Client: A phenylalanine sits where helix meets strand on my target, ribosome-binding factor A from Candidatus Jorgensenbacteria. What does a nanobody need to bind around it?

The target is: MRSHHNEKLASVIEHELNLILVRDFNFGGAIVTILDATVSKDNLKARVRLGIIPYIKEVEAFMEIKKREREIRHKILKNTRLRAVPKLFFEIVQEQKTETA

The starting nanobody, numbered sequentially rather than by an antibody scheme, is: QVQLVESGGGPVEAGGSLRLSCAASGRTSGIISMAWFRQAPGKEREFLSVLRWSSGAISIADSVKGRFTMSRDPAKITVYLQMNGLKPEDTAVYYCAALVPREPSGTDTPDGGLDWGQGTQVTVSS

Predicted complex (target, then binder):
Amino acid sequence: MRSHHNEKLASVIEHELNLILVRDFNFGGAIVTILDATVSKDNLKARVRLGIIPYIKEVEAFMEIKKREREIRHKILKNTRLRAVPKLFFEIVQEQKTETA
Amino acid sequence: QVQLVESGGGPVEAGGSLRLSCAASGRTSGIISMAWFRQAPGKEREFLSVLRWSSGAISIADSVKGRFTMSRDPAKITVYLQMNGLKPEDTAVYYCAALVPREPSGTDTPDGGLDWGQGTQVTVSS
Repeated sequence: MRSHHNEKLASVIEHELNLILVRDFNFGGAIVTILDATVSKDNLKARVRLGIIPYIKEVEAFMEIKKREREIRHKILKNTRLRAVPKLFFEIVQEQKTETA
Repeated sequence: QVQLVESGGGPVEAGGSLRLSCAASGRTSGIISMAWFRQAPGKEREFLSVLRWSSGAISIADSVKGRFTMSRDPAKITVYLQMNGLKPEDTAVYYCAALVPREPSGTDTPDGGLDWGQGTQVTVSS
């Protein structure tokens, strides 16, 4: 049951977060992709893994998202049926680089 | 993790120049990028520049492009911020950050892969 609840919560967060990132952010031409979201066992924290391209834009875009974390949670709460939104912890995922430069 | 030490800050007159350094130590082999930020009193931390370690590619924020440049010394695992034409609005604490992989153990980290230095104060007088 708790695993099922955590999966539903993560899915709602991921969906609404995608909409927020498209509507309310300007990443200067970078593409930000949510790779997955997972919610802690106690439902207090969510880990959101991000892919950002081009790679030179990673740090800048990441910090823009991170600094607006409280605003993002407020919008998720407002725009969904959730009673509470876990604190969001964003993480940049480095994809395996198999080709090249 | 990675320890970062900024240096080179201090007082400078308007129109002057400073070069900041950020030396990385510890587990430096995993560094993906190193970046400069600054934070003026009462303001949010502002991105200035980033260098991607593997390629040496650099991006500079538009607000300081033409005045600030970034470089590195790979033998010393050190990046530099050359600041020219300094203005009183450049007064801030300047921070170095390094993007490094985190362990996949599921540890919730508040910084999401960034390690930060302590900062160095730059004060530009008119």

Consultant: All structures here, and all verdicts on whether a mutation helps, harms or leaves binding alone, are computed rather than measured. Initially, the binder's Phe37, Val50, Leu99, Leu114 and Trp116 cover a helical patch made of the target's Ile56, Val59, Phe62 and Met63. Each design is compared with its parent, the best design so far.

Client: What do T109Y and D111W do in CDR3?

Consultant: Together they are predicted to be neutral. Binder Asp111 gives up a salt bridge to target Lys66, and the tryptophan lies against target Glu91. Position 109 trades a glancing contact with target Phe89 for one with Gln96. The pose shifts without a net gain, so the parent stays.

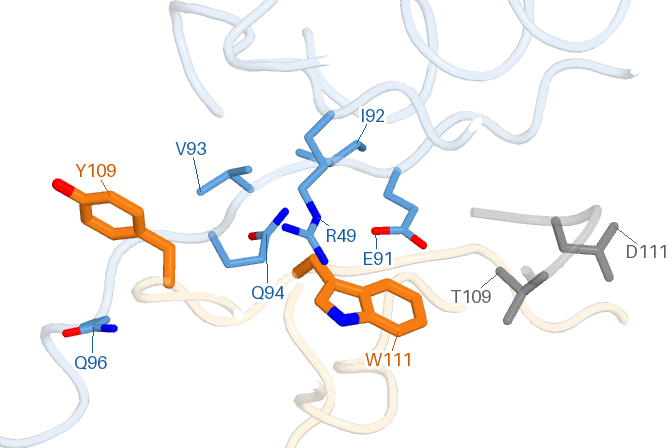
T109Y and D111W near target Arg49, Glu91 and Gln96, with the old binder laid onto the new pose; old side chains are gray, new ones orange and target residues blue. The close-ups each come from a single predicted structure, whose polar contacts are dashed; the text counts only contacts that most of the models share.

Client: And P104V, in the same loop?

Consultant: It comes out level in the prediction and is not kept. Neither proline nor valine makes lasting contact with the target. Binder Arg102 gains a salt bridge to target Glu91 but also approaches the positive Arg47, effects that may cancel.

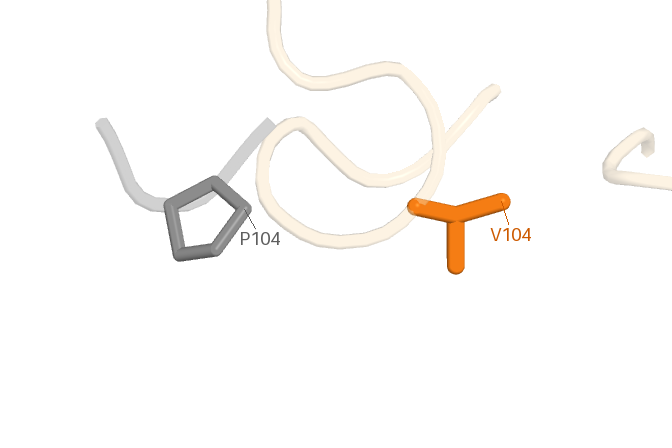
P104V, with the old binder laid onto the new pose and no target residue close enough to draw.

Client: What about L99I in CDR3?

Consultant: That is expected to be a far weaker binder. Leu99 rests against target Val59 and Ile92, and with isoleucine the nanobody has no reliable placement. The two side chains are the same size, so branching next to the backbone may be the problem.

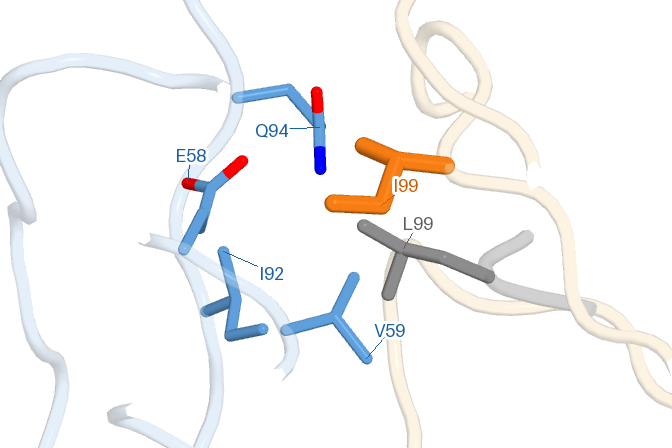
L99I with target Glu58, Val59, Ile92 and Gln94.

Client: How do V50N in CDR2 and G106V in CDR3 fare?

Consultant: They come out behind in the prediction. Val50 lies against target Ile56 and Val59; asparagine keeps the Val59 contact and hydrogen-bonds to the Ile56 backbone. Position 106 stays clear of the target. Burying a polar amide may cost more than the bond repays, though valine could also strain the loop.

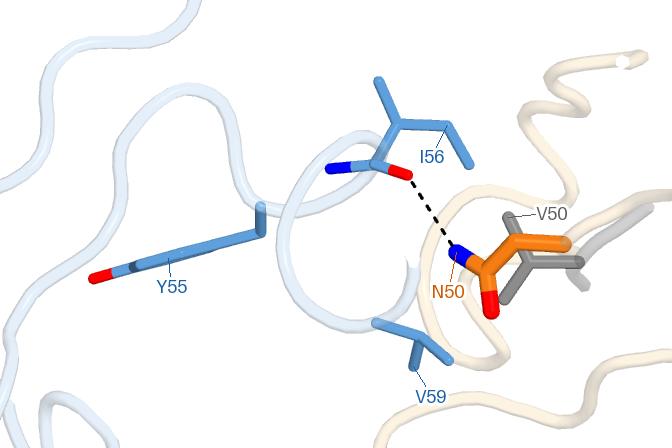
V50N with target Tyr55, Ile56 and Val59.

Client: Suppose CDR2 and CDR3 each take a tyrosine, R52Y and D111Y?

Consultant: The pair is predicted to be strongly deleterious. In the parent, Arg52 leans on target Tyr55 and forms a salt bridge with Glu58, while Asp111 pairs with target Lys66. Removing both charges may matter, but the modelled complex is too uncertain to show what either tyrosine does.

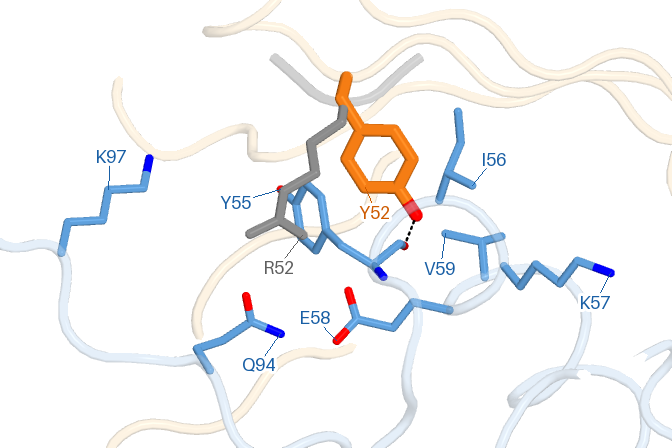
R52Y with target residues including Tyr55, Glu58 and Gln94.

Client: What about S59I in CDR2 with P110I in CDR3?

Consultant: This design falls far behind in the prediction. Ser59 sits against target Ile56, and the Pro110 backbone hydrogen-bonds to target Lys66. No trustworthy pose emerges with the isoleucines. Crowding or a changed loop shape is plausible, but the mutations cannot be separated.

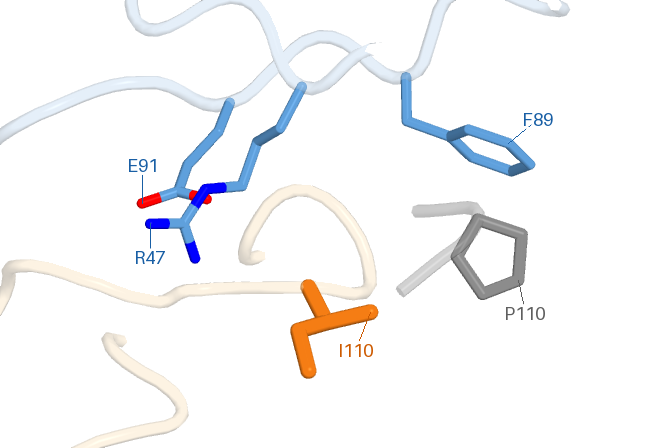
P110I, laid onto the parent's pose, with target Arg47, Phe89 and Glu91.

Client: And R52L with G112R?

Consultant: A much weaker binder is expected, with no dependable placement. Leucine cannot keep Arg52's salt bridge to target Glu58. Gly112, in CDR3, only grazes target Phe62, Phe90, Glu91 and Ile92, and arginine may be too large for that space.

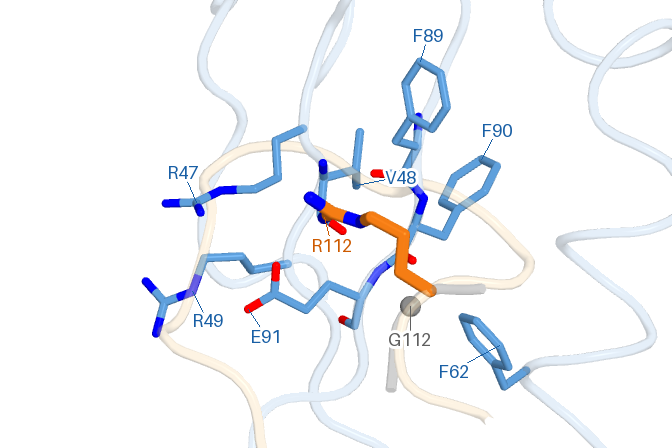
G112R, laid onto the parent's pose, with target residues including Arg47, Phe62 and Phe90.

Client: What do G112S and G113A do?

Consultant: They are predicted to be beneficial, and this design becomes the parent. Where glycine only grazed the target, Ser112 nestles against Phe62 and Ile92, makes a backbone-to-backbone hydrogen bond with Phe90, and hydrogen-bonds to the Ile92 backbone. Ala113 brushes target Phe62, which binder Leu99 now reaches too, and binder Thr109 meets target Arg47. The loop seems to fasten onto the target's strand, although neither mutation is tested alone.

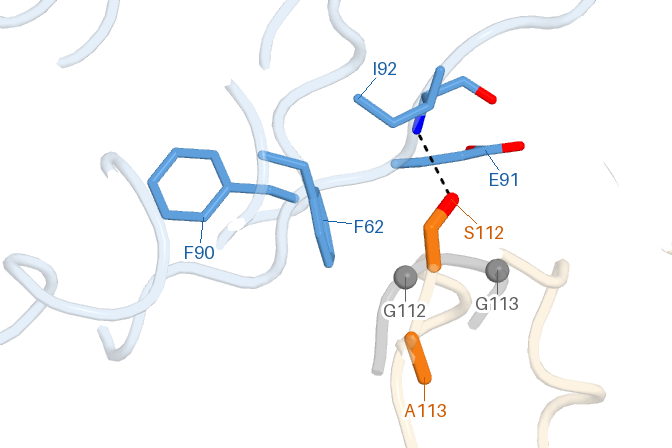
G112S and G113A with target Phe62, Phe90, Glu91 and Ile92.

Client: How does P110L do on that parent?

Consultant: It comes out far behind in the prediction. Pro110 now rests on target Arg47, whereas leucine lies against Glu91. Binder Asp111 gains a hydrogen bond to the target's Phe90 backbone, but binder Leu114 loses target Phe62. The loop may be rearranging at the expense of hydrophobic packing.

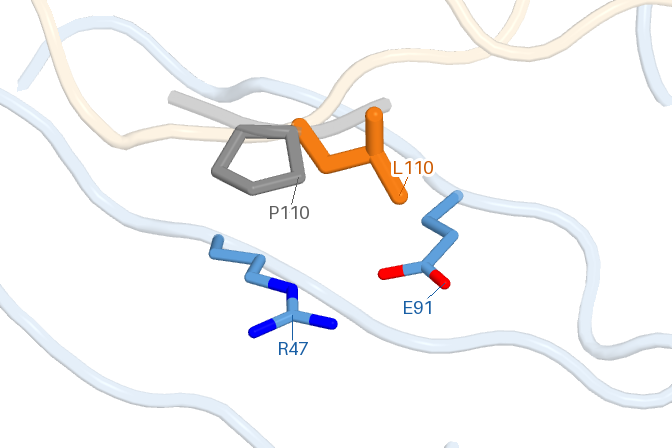
P110L with target Arg47 and Glu91.

Client: And A57T in CDR2?

Consultant: The prediction is neutral, so the parent stands. Threonine turns alanine's faint touch on target Ile56 into fuller contact, which apparently adds little.

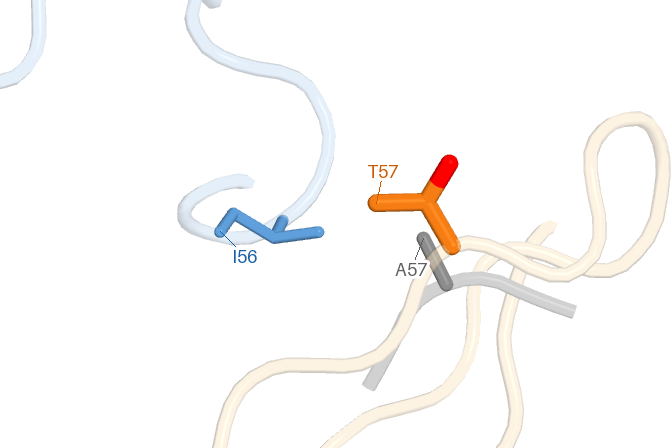
A57T with target Ile56.

Client: What about S59A with L99M?

Consultant: That is expected to be a weaker binder. Position 59 still meets target Ile56, and methionine reaches target Val59, Phe62 and Ile92 just as leucine does, so these contacts do not explain it. Elsewhere, binder Ser112 gains a backbone hydrogen bond to target Lys66, while Leu114 again loses target Phe62, a possible cost.

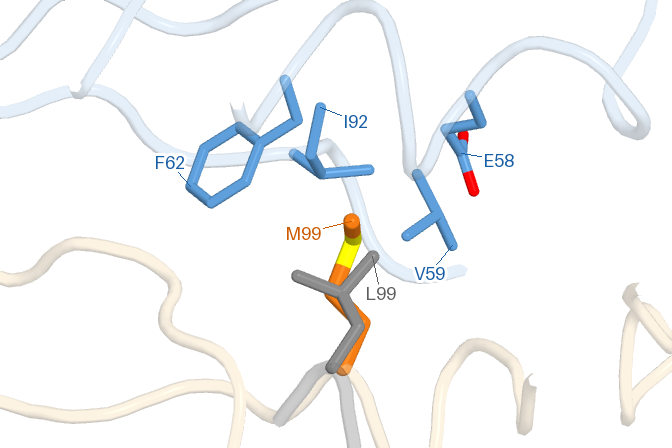
L99M with target Glu58, Val59, Phe62 and Ile92.

Client: What happens with A35Y in CDR1?

Consultant: It is predicted to be strongly deleterious. Alanine scarcely reaches target Val59; tyrosine presses on it and hydrogen-bonds to Glu58. However, binder Phe37, Phe47 and Val50 lose target Met63, Glu60 and Ile56, respectively. The ring probably props the surfaces apart.

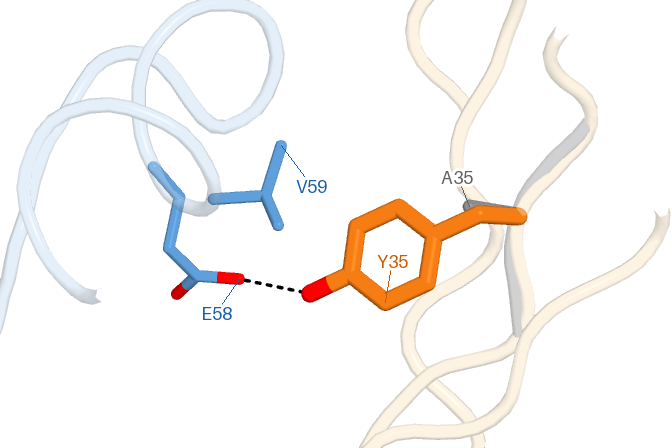
A35Y with target Glu58 and Val59, the old binder laid onto the new pose.

Client: And A35I with S112Y?

Consultant: The prediction puts them far behind, with no credible pose. Both put bulk where a small residue faces the target, Ala35 at Val59 and Ser112 at Phe62 and Ile92. Either could crowd the interface, and tyrosine may disrupt serine's hydrogen bonds to the strand.

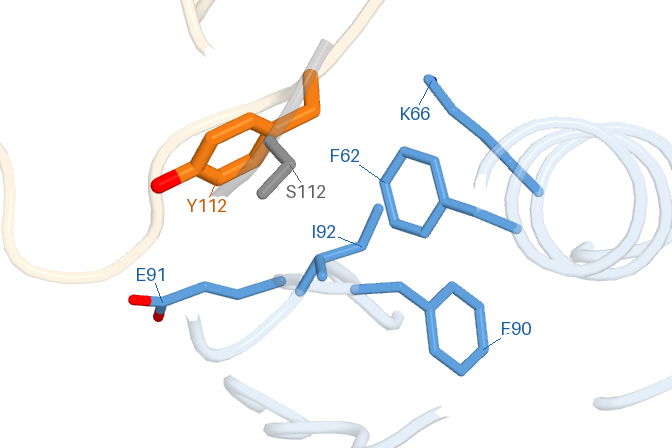
S112Y with target residues including Phe62, Phe90 and Ile92.

Client: How about I32L in CDR1?

Consultant: It comes out ahead in the prediction and is carried forward. Ile32 lies against target Gln94, while leucine only skims Gln94 and Ile92. Neighbouring binder Ser33 gains a hydrogen bond to Gln94, though Arg52 loses its salt bridge to target Glu58. Leucine may make room for that new bond.

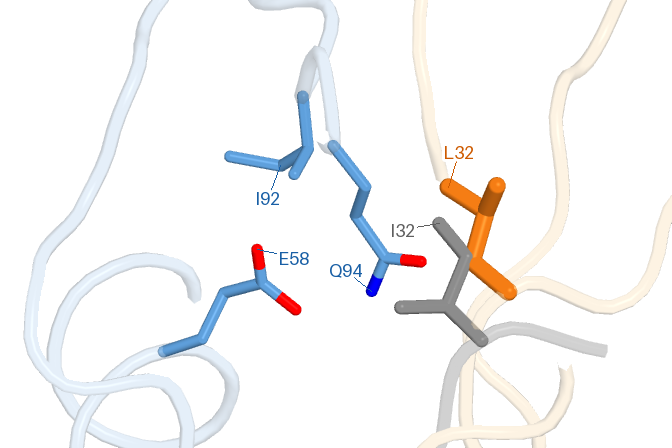
I32L with target Glu58, Ile92 and Gln94.

Client: What does S33V do next door?

Consultant: A far weaker binder is expected. Valine lacks serine's hydroxyl, the likely source of the hydrogen bond to target Gln94, and the nanobody can no longer be placed with confidence. Lost bonding or added bulk could be responsible.

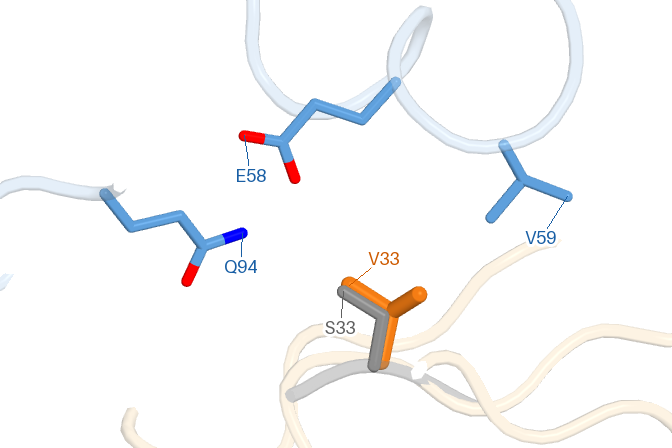
S33V with target Glu58, Val59 and Gln94.

Client: And L114I in CDR3?

Consultant: It is predicted to be deleterious. Leucine spans target Val59, Phe62 and Met63, whereas isoleucine keeps only the latter two. Moving the branch seems to cost reach across the helix.

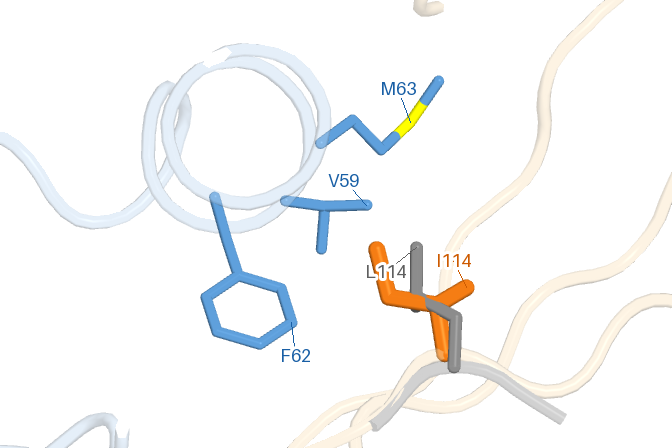
L114I with target Val59, Phe62 and Met63.

Client: What about P101L with P110L, both in CDR3?

Consultant: This is expected to be a stronger binder, and both mutations are kept. Pro101 has no lasting contact, but Leu101 lies against target Glu91. Leu110 stays on target Arg47, like the proline it replaces. Alone on an earlier parent, P110L moves to Glu91 and falls far behind, so Leu101 may help by occupying that spot. This parent also carries I32L, however, so the cause is uncertain.

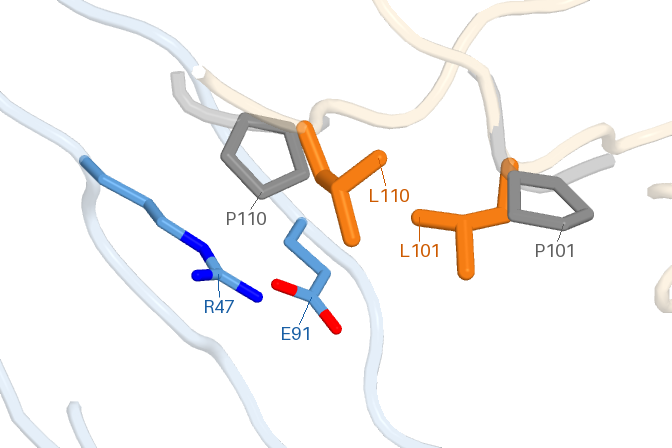
P101L and P110L with target Arg47 and Glu91.

Client: Which design is best overall?

Consultant: The one carrying I32L, P101L, P110L, G112S and G113A. It comes out far ahead of the start in the prediction, with a confidently modelled interface.

Its sequence is: QVQLVESGGGPVEAGGSLRLSCAASGRTSGILSMAWFRQAPGKEREFLSVLRWSSGAISIADSVKGRFTMSRDPAKITVYLQMNGLKPEDTAVYYCAALVLREPSGTDTLDSALDWGQGTQVTVSS

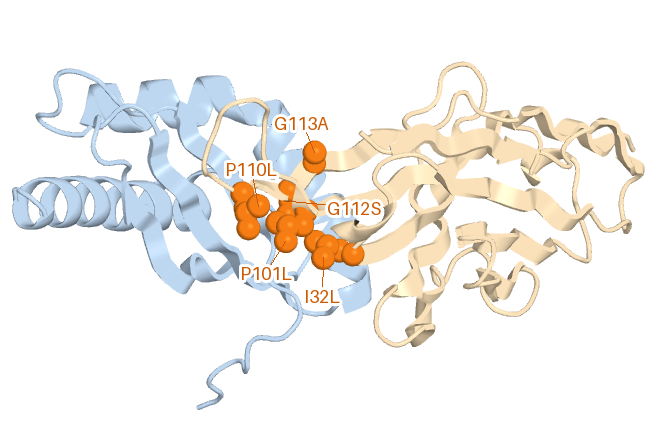
The final complex, with the target pale blue, the binder pale orange and side chains that differ from the start as orange spheres.

Client: So what does this target want from a binder?

Consultant: The predictions favor close hydrophobic cover of target Val59, Phe62, Met63 and Ile92. Binder Leu99 and Leu114 supply it, with framework Phe37 and Trp116, and both positions prefer leucine to isoleucine. Binder Phe47, Val50, Arg52 and Ser59 extend the cover toward target Tyr55 and Ile56.

Along the target's strands, they favor a small hydrogen-bonding residue, binder Ser112 accompanied by Ala113, against the backbone of Phe90 and Ile92. Binder Ser33, beside Leu32, provides a polar partner for target Gln94 and Tyr55. Leucines at binder positions 101 and 110 are favored as a pair, probably lying along the nonpolar stems of target Glu91 and Arg47.

They disfavor valine at binder position 33, bulk at 35 and, on evidence from paired mutations only, bulk at 112 or asparagine at 50. Above all, they disfavor new contacts that come at the cost of packing on the target's helix.